User: What surface does this minibinder cover on its target, a 4Fe-4S domain-containing protein from Chloroflexota?

Target: MGACQKRNLMYLEAIHLTRTLPCLAEPGKIQVVGTPTRSLKEVIPYLATLPGIIRFNPDKHSLTFRRRPGFLTLLEDKVLITQVTDNEEGENLLKNLVEAINVTWDNREQLTAITRPTRILRPLDIYALLPQTNCGECGEATCIAFAAKLFMSERTVLECLPMVSDPGFEERRSTLEAMVT

Starting binder: MKSPEELIELFLEFFKEFFGEFDEEEEEEIREFLKRVGGNPELIPLLFIIMALLAPSFKKKYKEFKEKARQ

Predicted structure:
Amino acid sequence: MGACQKRNLMYLEAIHLTRTLPCLAEPGKIQVVGTPTRSLKEVIPYLATLPGIIRFNPDKHSLTFRRRPGFLTLLEDKVLITQVTDNEEGENLLKNLVEAINVTWDNREQLTAITRPTRILRPLDIYALLPQTNCGECGEATCIAFAAKLFMSERTVLECLPMVSDPGFEERRSTLEAMVT
Amino acid sequence: MKSPEELIELFLEFFKEFFGEFDEEEEEEIREFLKRVGGNPELIPLLFIIMALLAPSFKKKYKEFKEKARQ
């Protein structure tokens, strides 16, 4: 065994861009799915101390930031980013997120992990992810009325049939479920 | 020239630029976070990284922030 070489022990090596989807409500934009090389479970409670959080669910290990525009959602094994301009921006966002994660982890002793749920949602955050067609299939007259019911936990995301049945909404549905559950 | 409290309010102003208005509870939570970590210079770059992730106009607004912080 040669000289003991100290390596910088990074929490996360990369988040691979594994999927892109069109943003149906925002033509010309995409949704980005990233796959981290390590579970985010251990770092998410520390990331929950950062500004910009609108939802943290410690039991499901999910964390949502409000972007301008769009959302950034962290799950144990997946990252979701909405309203991204193109693949190049998506790759850059994922690289920057890796850096934020590693800096957070390196400084975790000076942070206090959040253990309680955080919910700083607004009904308009929810509405932004809905189809906004006012089709009425959920039993509400408008999508904004449905968003208010989701906000009050009176309905579930699965009651919006277009979001369940249309593959183009799969990642928006996942983003919304992380936000409201 | 700038006190820690003044710098916290400048950071909060930047966050309002990128997220829109916060309600009173959200704003207080952000202030408490900044107070708890405001003495740690290693966490300042983290705040800038997260702002860049959350707001496409970050570079432009960062120039304005640097000018305000110099006073």

Advisor: It covers a target helix running past Leu93, Ala100 and Val103, a hydrophobic patch at Leu50 and Pro51, and the stretch from Phe65 to Arg68, mostly using its own third helix. All structures and binding outcomes here are computed, not measured. Each candidate is a mutated binder compared with the parent, the best design so far.

User: Would Lys35→Glu + Leu46→Ala tighten or loosen the grip on the target?

Advisor: Loosen it, by prediction. Binder Leu46, in the third helix, rests against target Leu50, Ala100, Val103 and Thr104, whereas alanine reaches only Val103. Position 35 makes no lasting contact either way, so lost hydrophobic packing is the likelier cause, though the mutations are not separated.

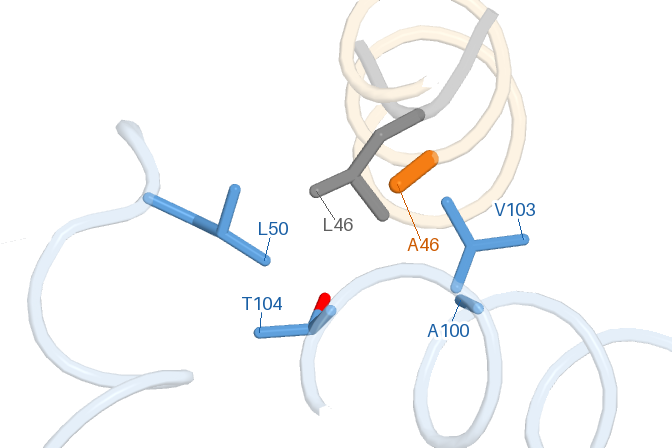
Leu46→Ala beside target Leu50, Ala100, Val103 and Thr104, with the old side chain gray, the new one orange and target residues blue. The close-ups each come from a single predicted structure, whose polar contacts are dashed; the text goes by what most predictions agree on, which may be fewer bonds.

User: Is Ala55→Ile worth pursuing for binding?

Advisor: Yes, it is predicted to bind better. In the loop after the binder's third helix, alanine only grazes target Arg68, while isoleucine settles against it, plausibly along the arginine's hydrocarbon stem. This becomes the parent.

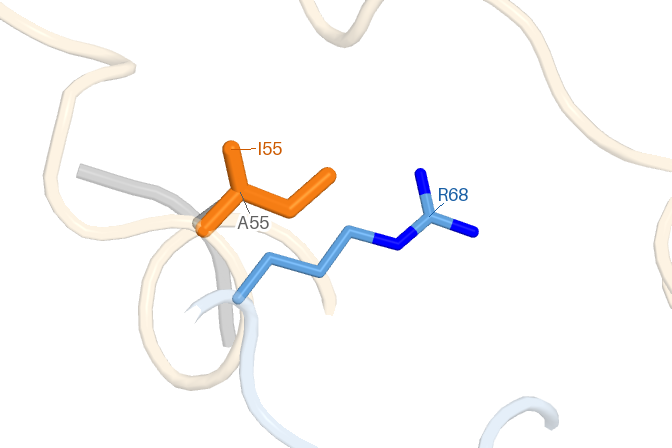
Ala55→Ile beside target Arg68.

User: Would Leu47→Glu hurt how this binder sticks?

Advisor: Yes, it is predicted to hurt badly. Binder Leu47, in the third helix, lies against target Pro51, and with glutamate no reliable binding arrangement emerges. Burying a charge against a nonpolar ring is probably too costly.

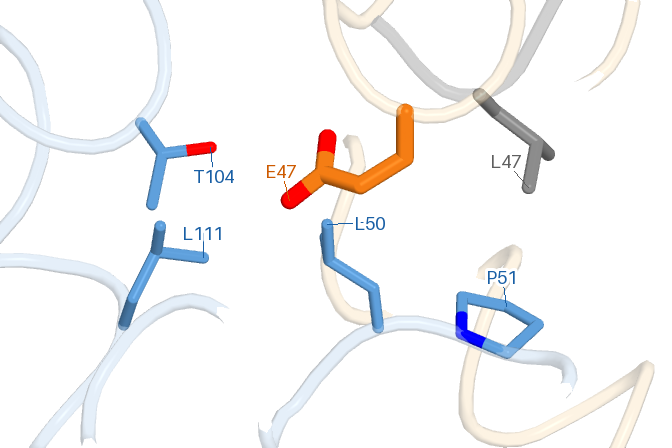
Leu47→Glu near target Leu50, Pro51, Thr104 and Leu111.

User: Relative to the parent, would Asn40→Asp + Leu46→Trp raise or lower binding?

Advisor: Lower it sharply, the predictions say. Binder Asn40, in a loop, hydrogen-bonds to target Asn107 and Gln110, and binder Leu46 fits against target Leu50, Ala100 and Val103. The candidate cannot be placed with confidence. Tryptophan may be too bulky, and aspartate lacks asparagine's side-chain hydrogen-bond donor, so either could be responsible.

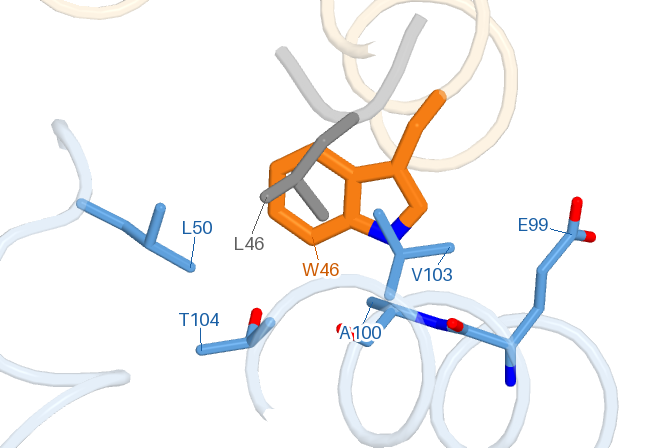
Leu46→Trp near target Leu50, Ala100 and Val103.

User: Does Leu43→Ala + Ile55→Ala undermine what the parent already does well?

Advisor: Yes, predicted binding suffers severely. Binder Leu43, in the third helix, leans on target Asn107 and Leu111, and binder Ile55 on target Arg68. With both shortened, the binder's position is uncertain. The starting design has a defined interface with Ala55, which suggests that the bulk of Leu43 matters.

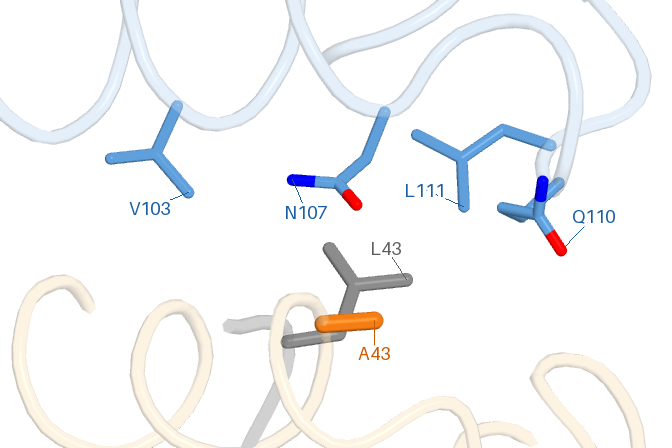
Leu43→Ala near target Asn107, Gln110 and Leu111.

User: Would Leu53→Pro tighten or loosen the grip?

Advisor: It is expected to loosen it. Binder Leu53, late in the third helix, touches target Leu93, Asn96 and Leu97, and its backbone hydrogen-bonds to target Arg67. Proline keeps only Leu93, and binder Leu54 loses target Phe65. Proline probably distorts the helix as well as covering less surface.

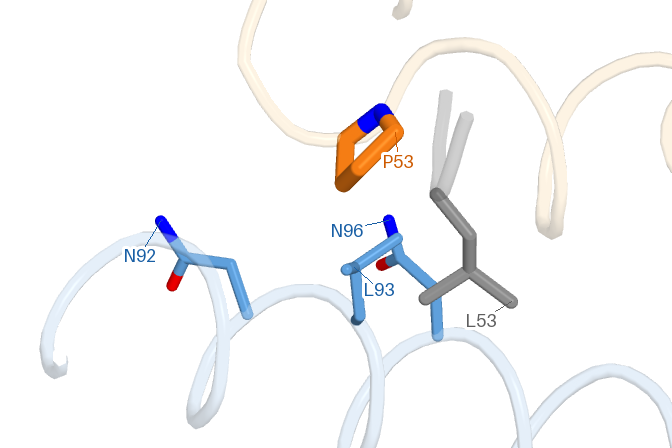
Leu53→Pro near target Asn92, Leu93 and Asn96.

User: Is Phe22→Glu worth pursuing?

Advisor: Not for binding, which is predicted to stay about the same. This binder loop residue only brushes target Arg68, and glutamate makes no consistent contact. Binder Asp23 gains a salt bridge to that arginine while binder Glu21 loses a backbone hydrogen bond to it, perhaps an even trade.

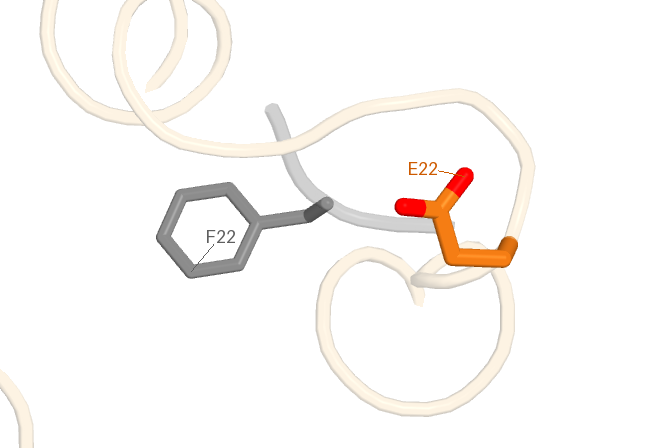
Phe22→Glu, with no target residue close enough to draw.

User: Would Leu47→Glu + Leu53→Val hurt binding?

Advisor: Yes, the predicted damage is large. The parent's two leucines cover target Pro51 and the target helix around Leu93, and the candidate has no dependable docking position. Leu47→Glu does comparable harm alone, so this says little about valine.

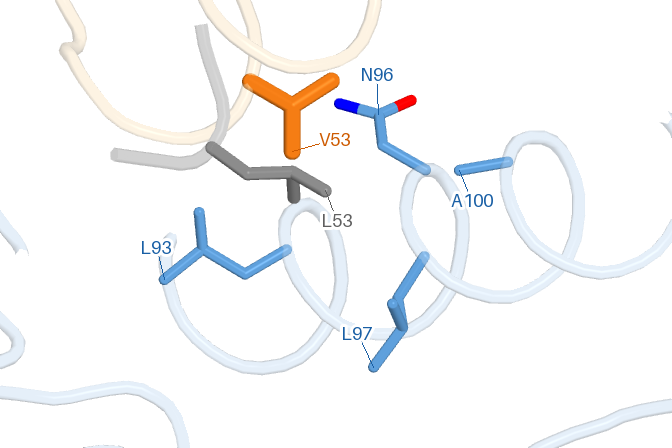
Leu53→Val near target Leu93, Asn96, Leu97 and Ala100.

User: Would Leu46→Met be expected to raise or lower binding relative to the parent?

Advisor: Lower it, most likely, in the modelled complex. Methionine keeps target Leu50 and Val103 but trades Ala100 for Thr104, and hydrogen bonds to target Arg68 and Asn107 disappear elsewhere. Since the alanine and tryptophan candidates also fall behind, this site may prefer leucine's particular size and branched shape.

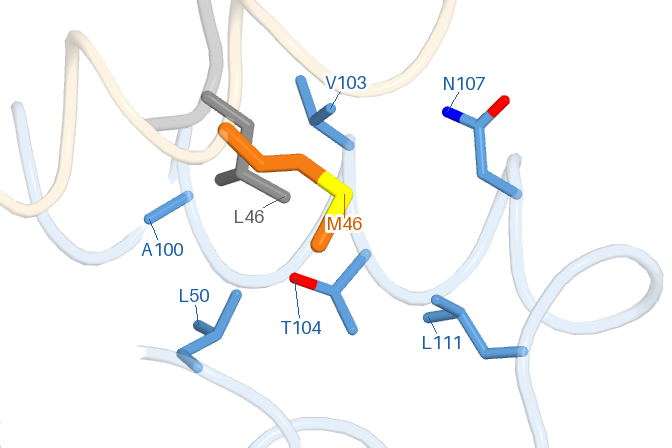
Leu46→Met near target Leu50, Ala100, Val103 and Thr104.

User: Does Phe48→Leu undermine the parent's hold?

Advisor: Yes, it weakens the predicted hold. Neither residue at this third-helix position keeps contact with the target, yet polar links to target Arg68 and Gly52 vanish. Direct contacts don't explain this; phenylalanine may support the binder's own fold.

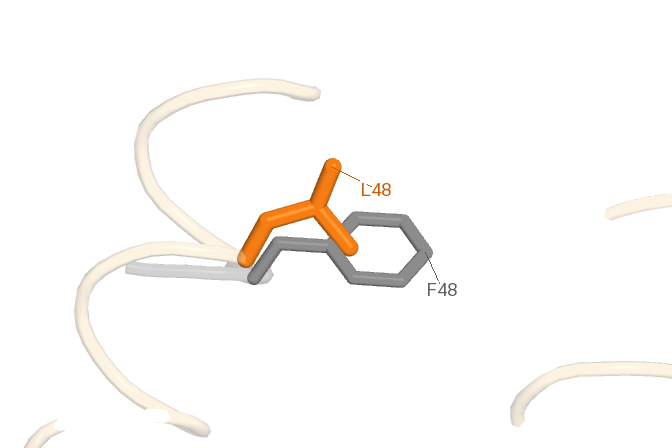
Phe48→Leu, with no target residue near enough to show.

User: Would Glu25→Leu make the grip tighter or looser?

Advisor: Neither, going by the predictions. Both side chains, on the binder's second helix, merely skim target Ile120, so leucine presumably buries too little surface to matter.

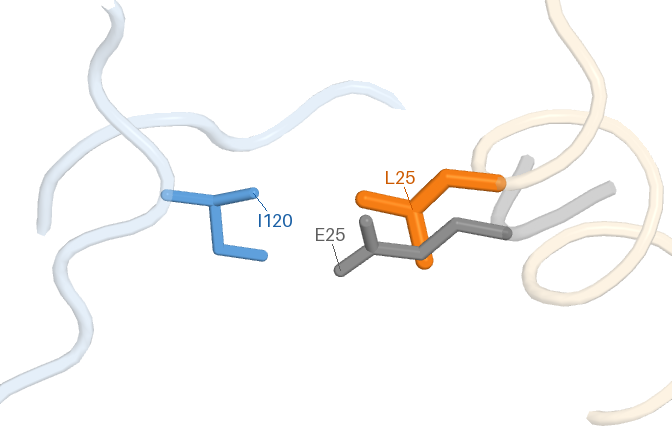
Glu25→Leu beside target Ile120.

User: Is the Phe33→Tyr + Leu53→Glu candidate worth pursuing?

Advisor: No, it is predicted to bind far worse. Binder Phe33, in the second helix, covers target Leu50 and Pro51, while binder Leu53 meets target Leu93 and Leu97. No trustworthy complex emerges after the change. A charge beside those target leucines is the natural suspect, though neither mutation appears alone.

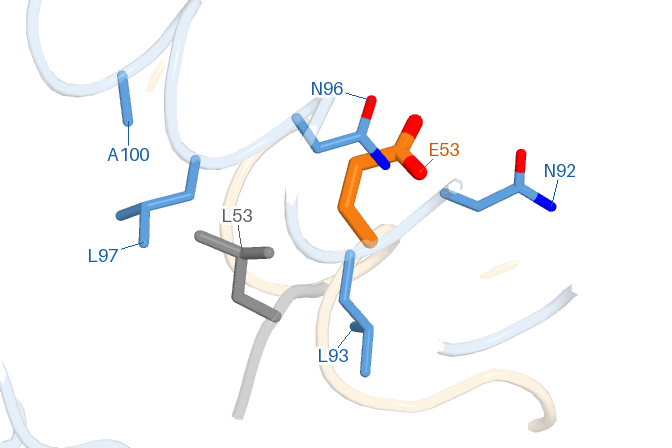
Leu53→Glu near target Leu93, Asn96 and Leu97.

User: Would Glu25→Ala + Glu42→Arg hurt how the binder sticks?

Advisor: No, no real effect is expected. Alanine gives up a marginal contact with target Ile120. Binder Glu42, early in the third helix, hydrogen-bonds to target Asn107, whereas arginine only grazes that residue and target Val103. Both positions appear tolerant.

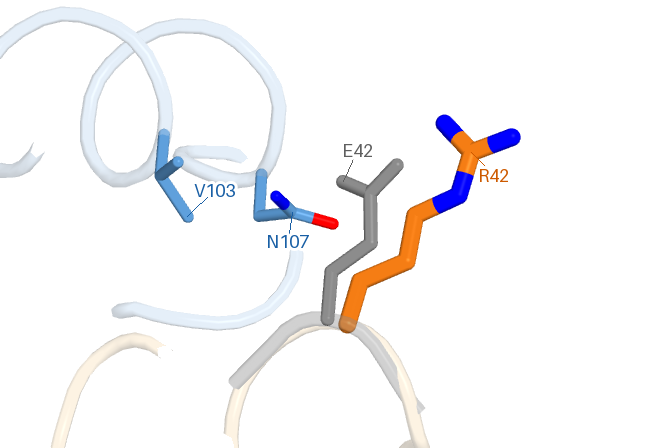
Glu42→Arg near target Val103 and Asn107.

User: Compared with the parent, would Leu47→Tyr + Leu54→Tyr raise or lower binding?

Advisor: Lower it greatly, by prediction. Binder Leu47 sits on target Pro51. Binder Leu54, ending the third helix, nestles against target Phe65 and Arg67 and shares a backbone hydrogen bond with Arg68. With two tyrosines there is no convincing fit, possibly because one or both rings need more room.

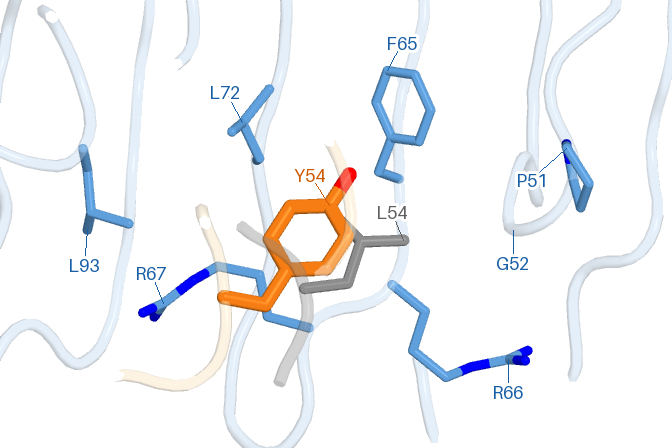
Leu54→Tyr near target Pro51, Phe65 and Arg67.

User: Does Leu53→Ile undermine what the parent does well?

Advisor: No, it builds on it, with better predicted binding. Isoleucine keeps the same contacts with target Leu93, Asn96 and Leu97, and the backbone hydrogen bond to Arg67. The contacts therefore don't explain the gain, though its branching may fit more snugly. This becomes the parent, carrying binder Ile53 and Ile55.

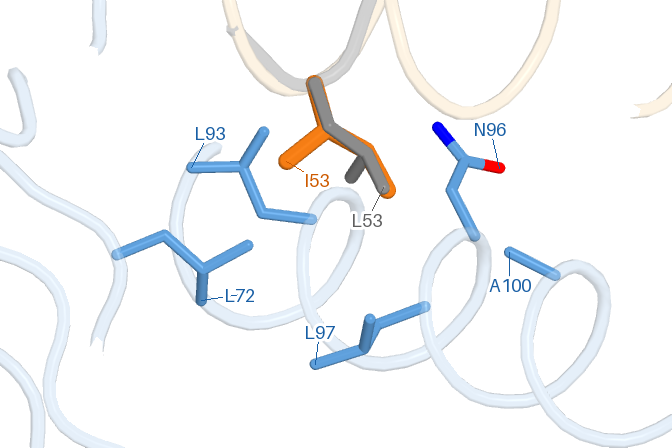
Leu53→Ile near target Leu93, Asn96 and Leu97.

User: Would Leu54→Phe tighten or loosen the grip?

Advisor: Loosen it a great deal, as modelled. The ring keeps target Phe65, and the backbone bond to Arg68 survives, but packing shifts from target Arg67 to Pro51 and Gly52. Farther along, binder Leu43 loses target Gln110 and Leu111. The larger side chain may lever the helix out of place.

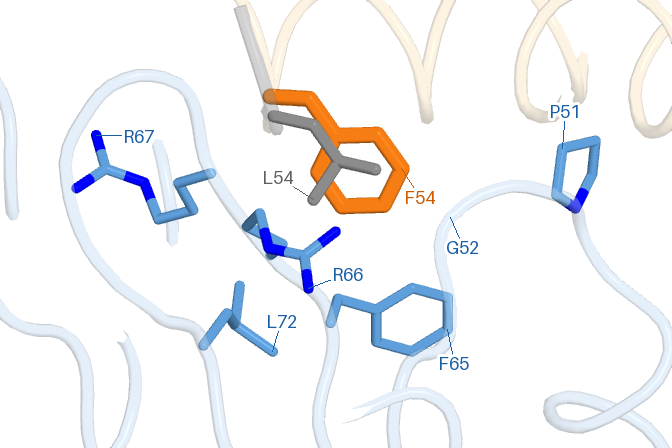
Leu54→Phe near target Pro51, Gly52, Phe65 and Arg67.

User: Is Glu29→Gln + Phe33→Tyr worth pursuing for binding?

Advisor: Yes, computed binding improves. On the binder's second helix, Gln29 keeps glutamate's contact with target Pro51 and hydrogen bond to the Gly52 backbone, and adds one to the backbone of target Ile53, perhaps because an amide can both donate and accept. Binder Tyr33 still covers target Leu50 and Pro51, and binder Arg36 gains hydrogen bonds to target Gln110 and Leu111. Neither mutation can take sole credit, and both carry forward.

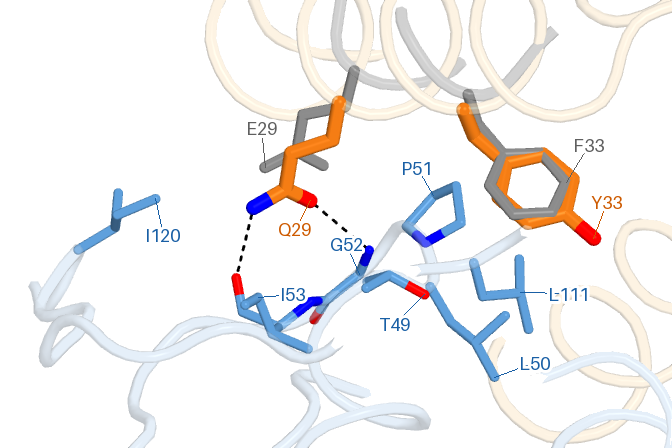
Glu29→Gln + Phe33→Tyr near target Leu50, Pro51, Gly52 and Ile53.

User: Which design comes out best overall?

Advisor: The one carrying Glu29→Gln + Phe33→Tyr + Leu53→Ile + Ala55→Ile. It is predicted to bind far better than the start, with a confidently modelled interface.

Final binder: MKSPEELIELFLEFFKEFFGEFDEEEEEQIREYLKRVGGNPELIPLLFIIMAILIPSFKKKYKEFKEKARQ

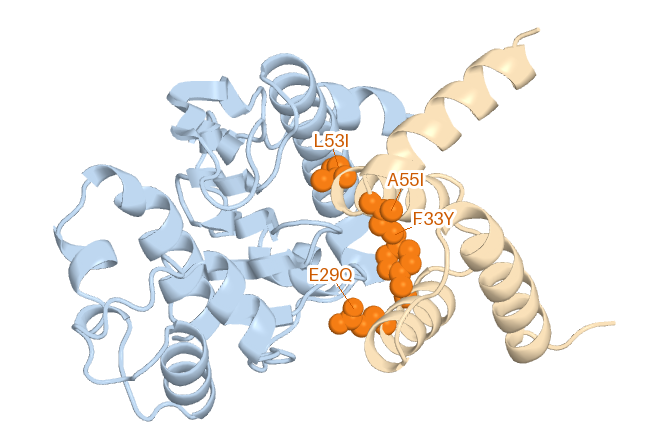
The whole final complex, with the target pale blue, the binder pale orange and side chains that differ from the start as orange spheres.

User: What does this target want from a binder?

Advisor: The predictions favor medium-sized, branched hydrophobic side chains along the binder's third helix: Leu43 against target Leu111, Leu46 against target Ala100 and Val103, Leu47 on target Pro51, Ile53 against target Leu93 and Leu97, and Leu54 against target Phe65 and Arg67.

On the second helix, they favor an amide at 29 bonding to the target's loop backbone, together with tyrosine at 33 over target Leu50 and Pro51. They also favor keeping binder Phe48 and choosing isoleucine over alanine at 55, although neither is a clear contact in the final complex. Binder positions 22, 25 and 42 tolerate the substitutions tried.

They disfavor glutamate at binder position 47 and probably 53, proline at 53, methionine at 46 and an aromatic ring at 54. Paired mutations also caution against shrinking 43 or 46, or enlarging 46 or 47. At these central positions, shape appears to matter as well as hydrophobicity.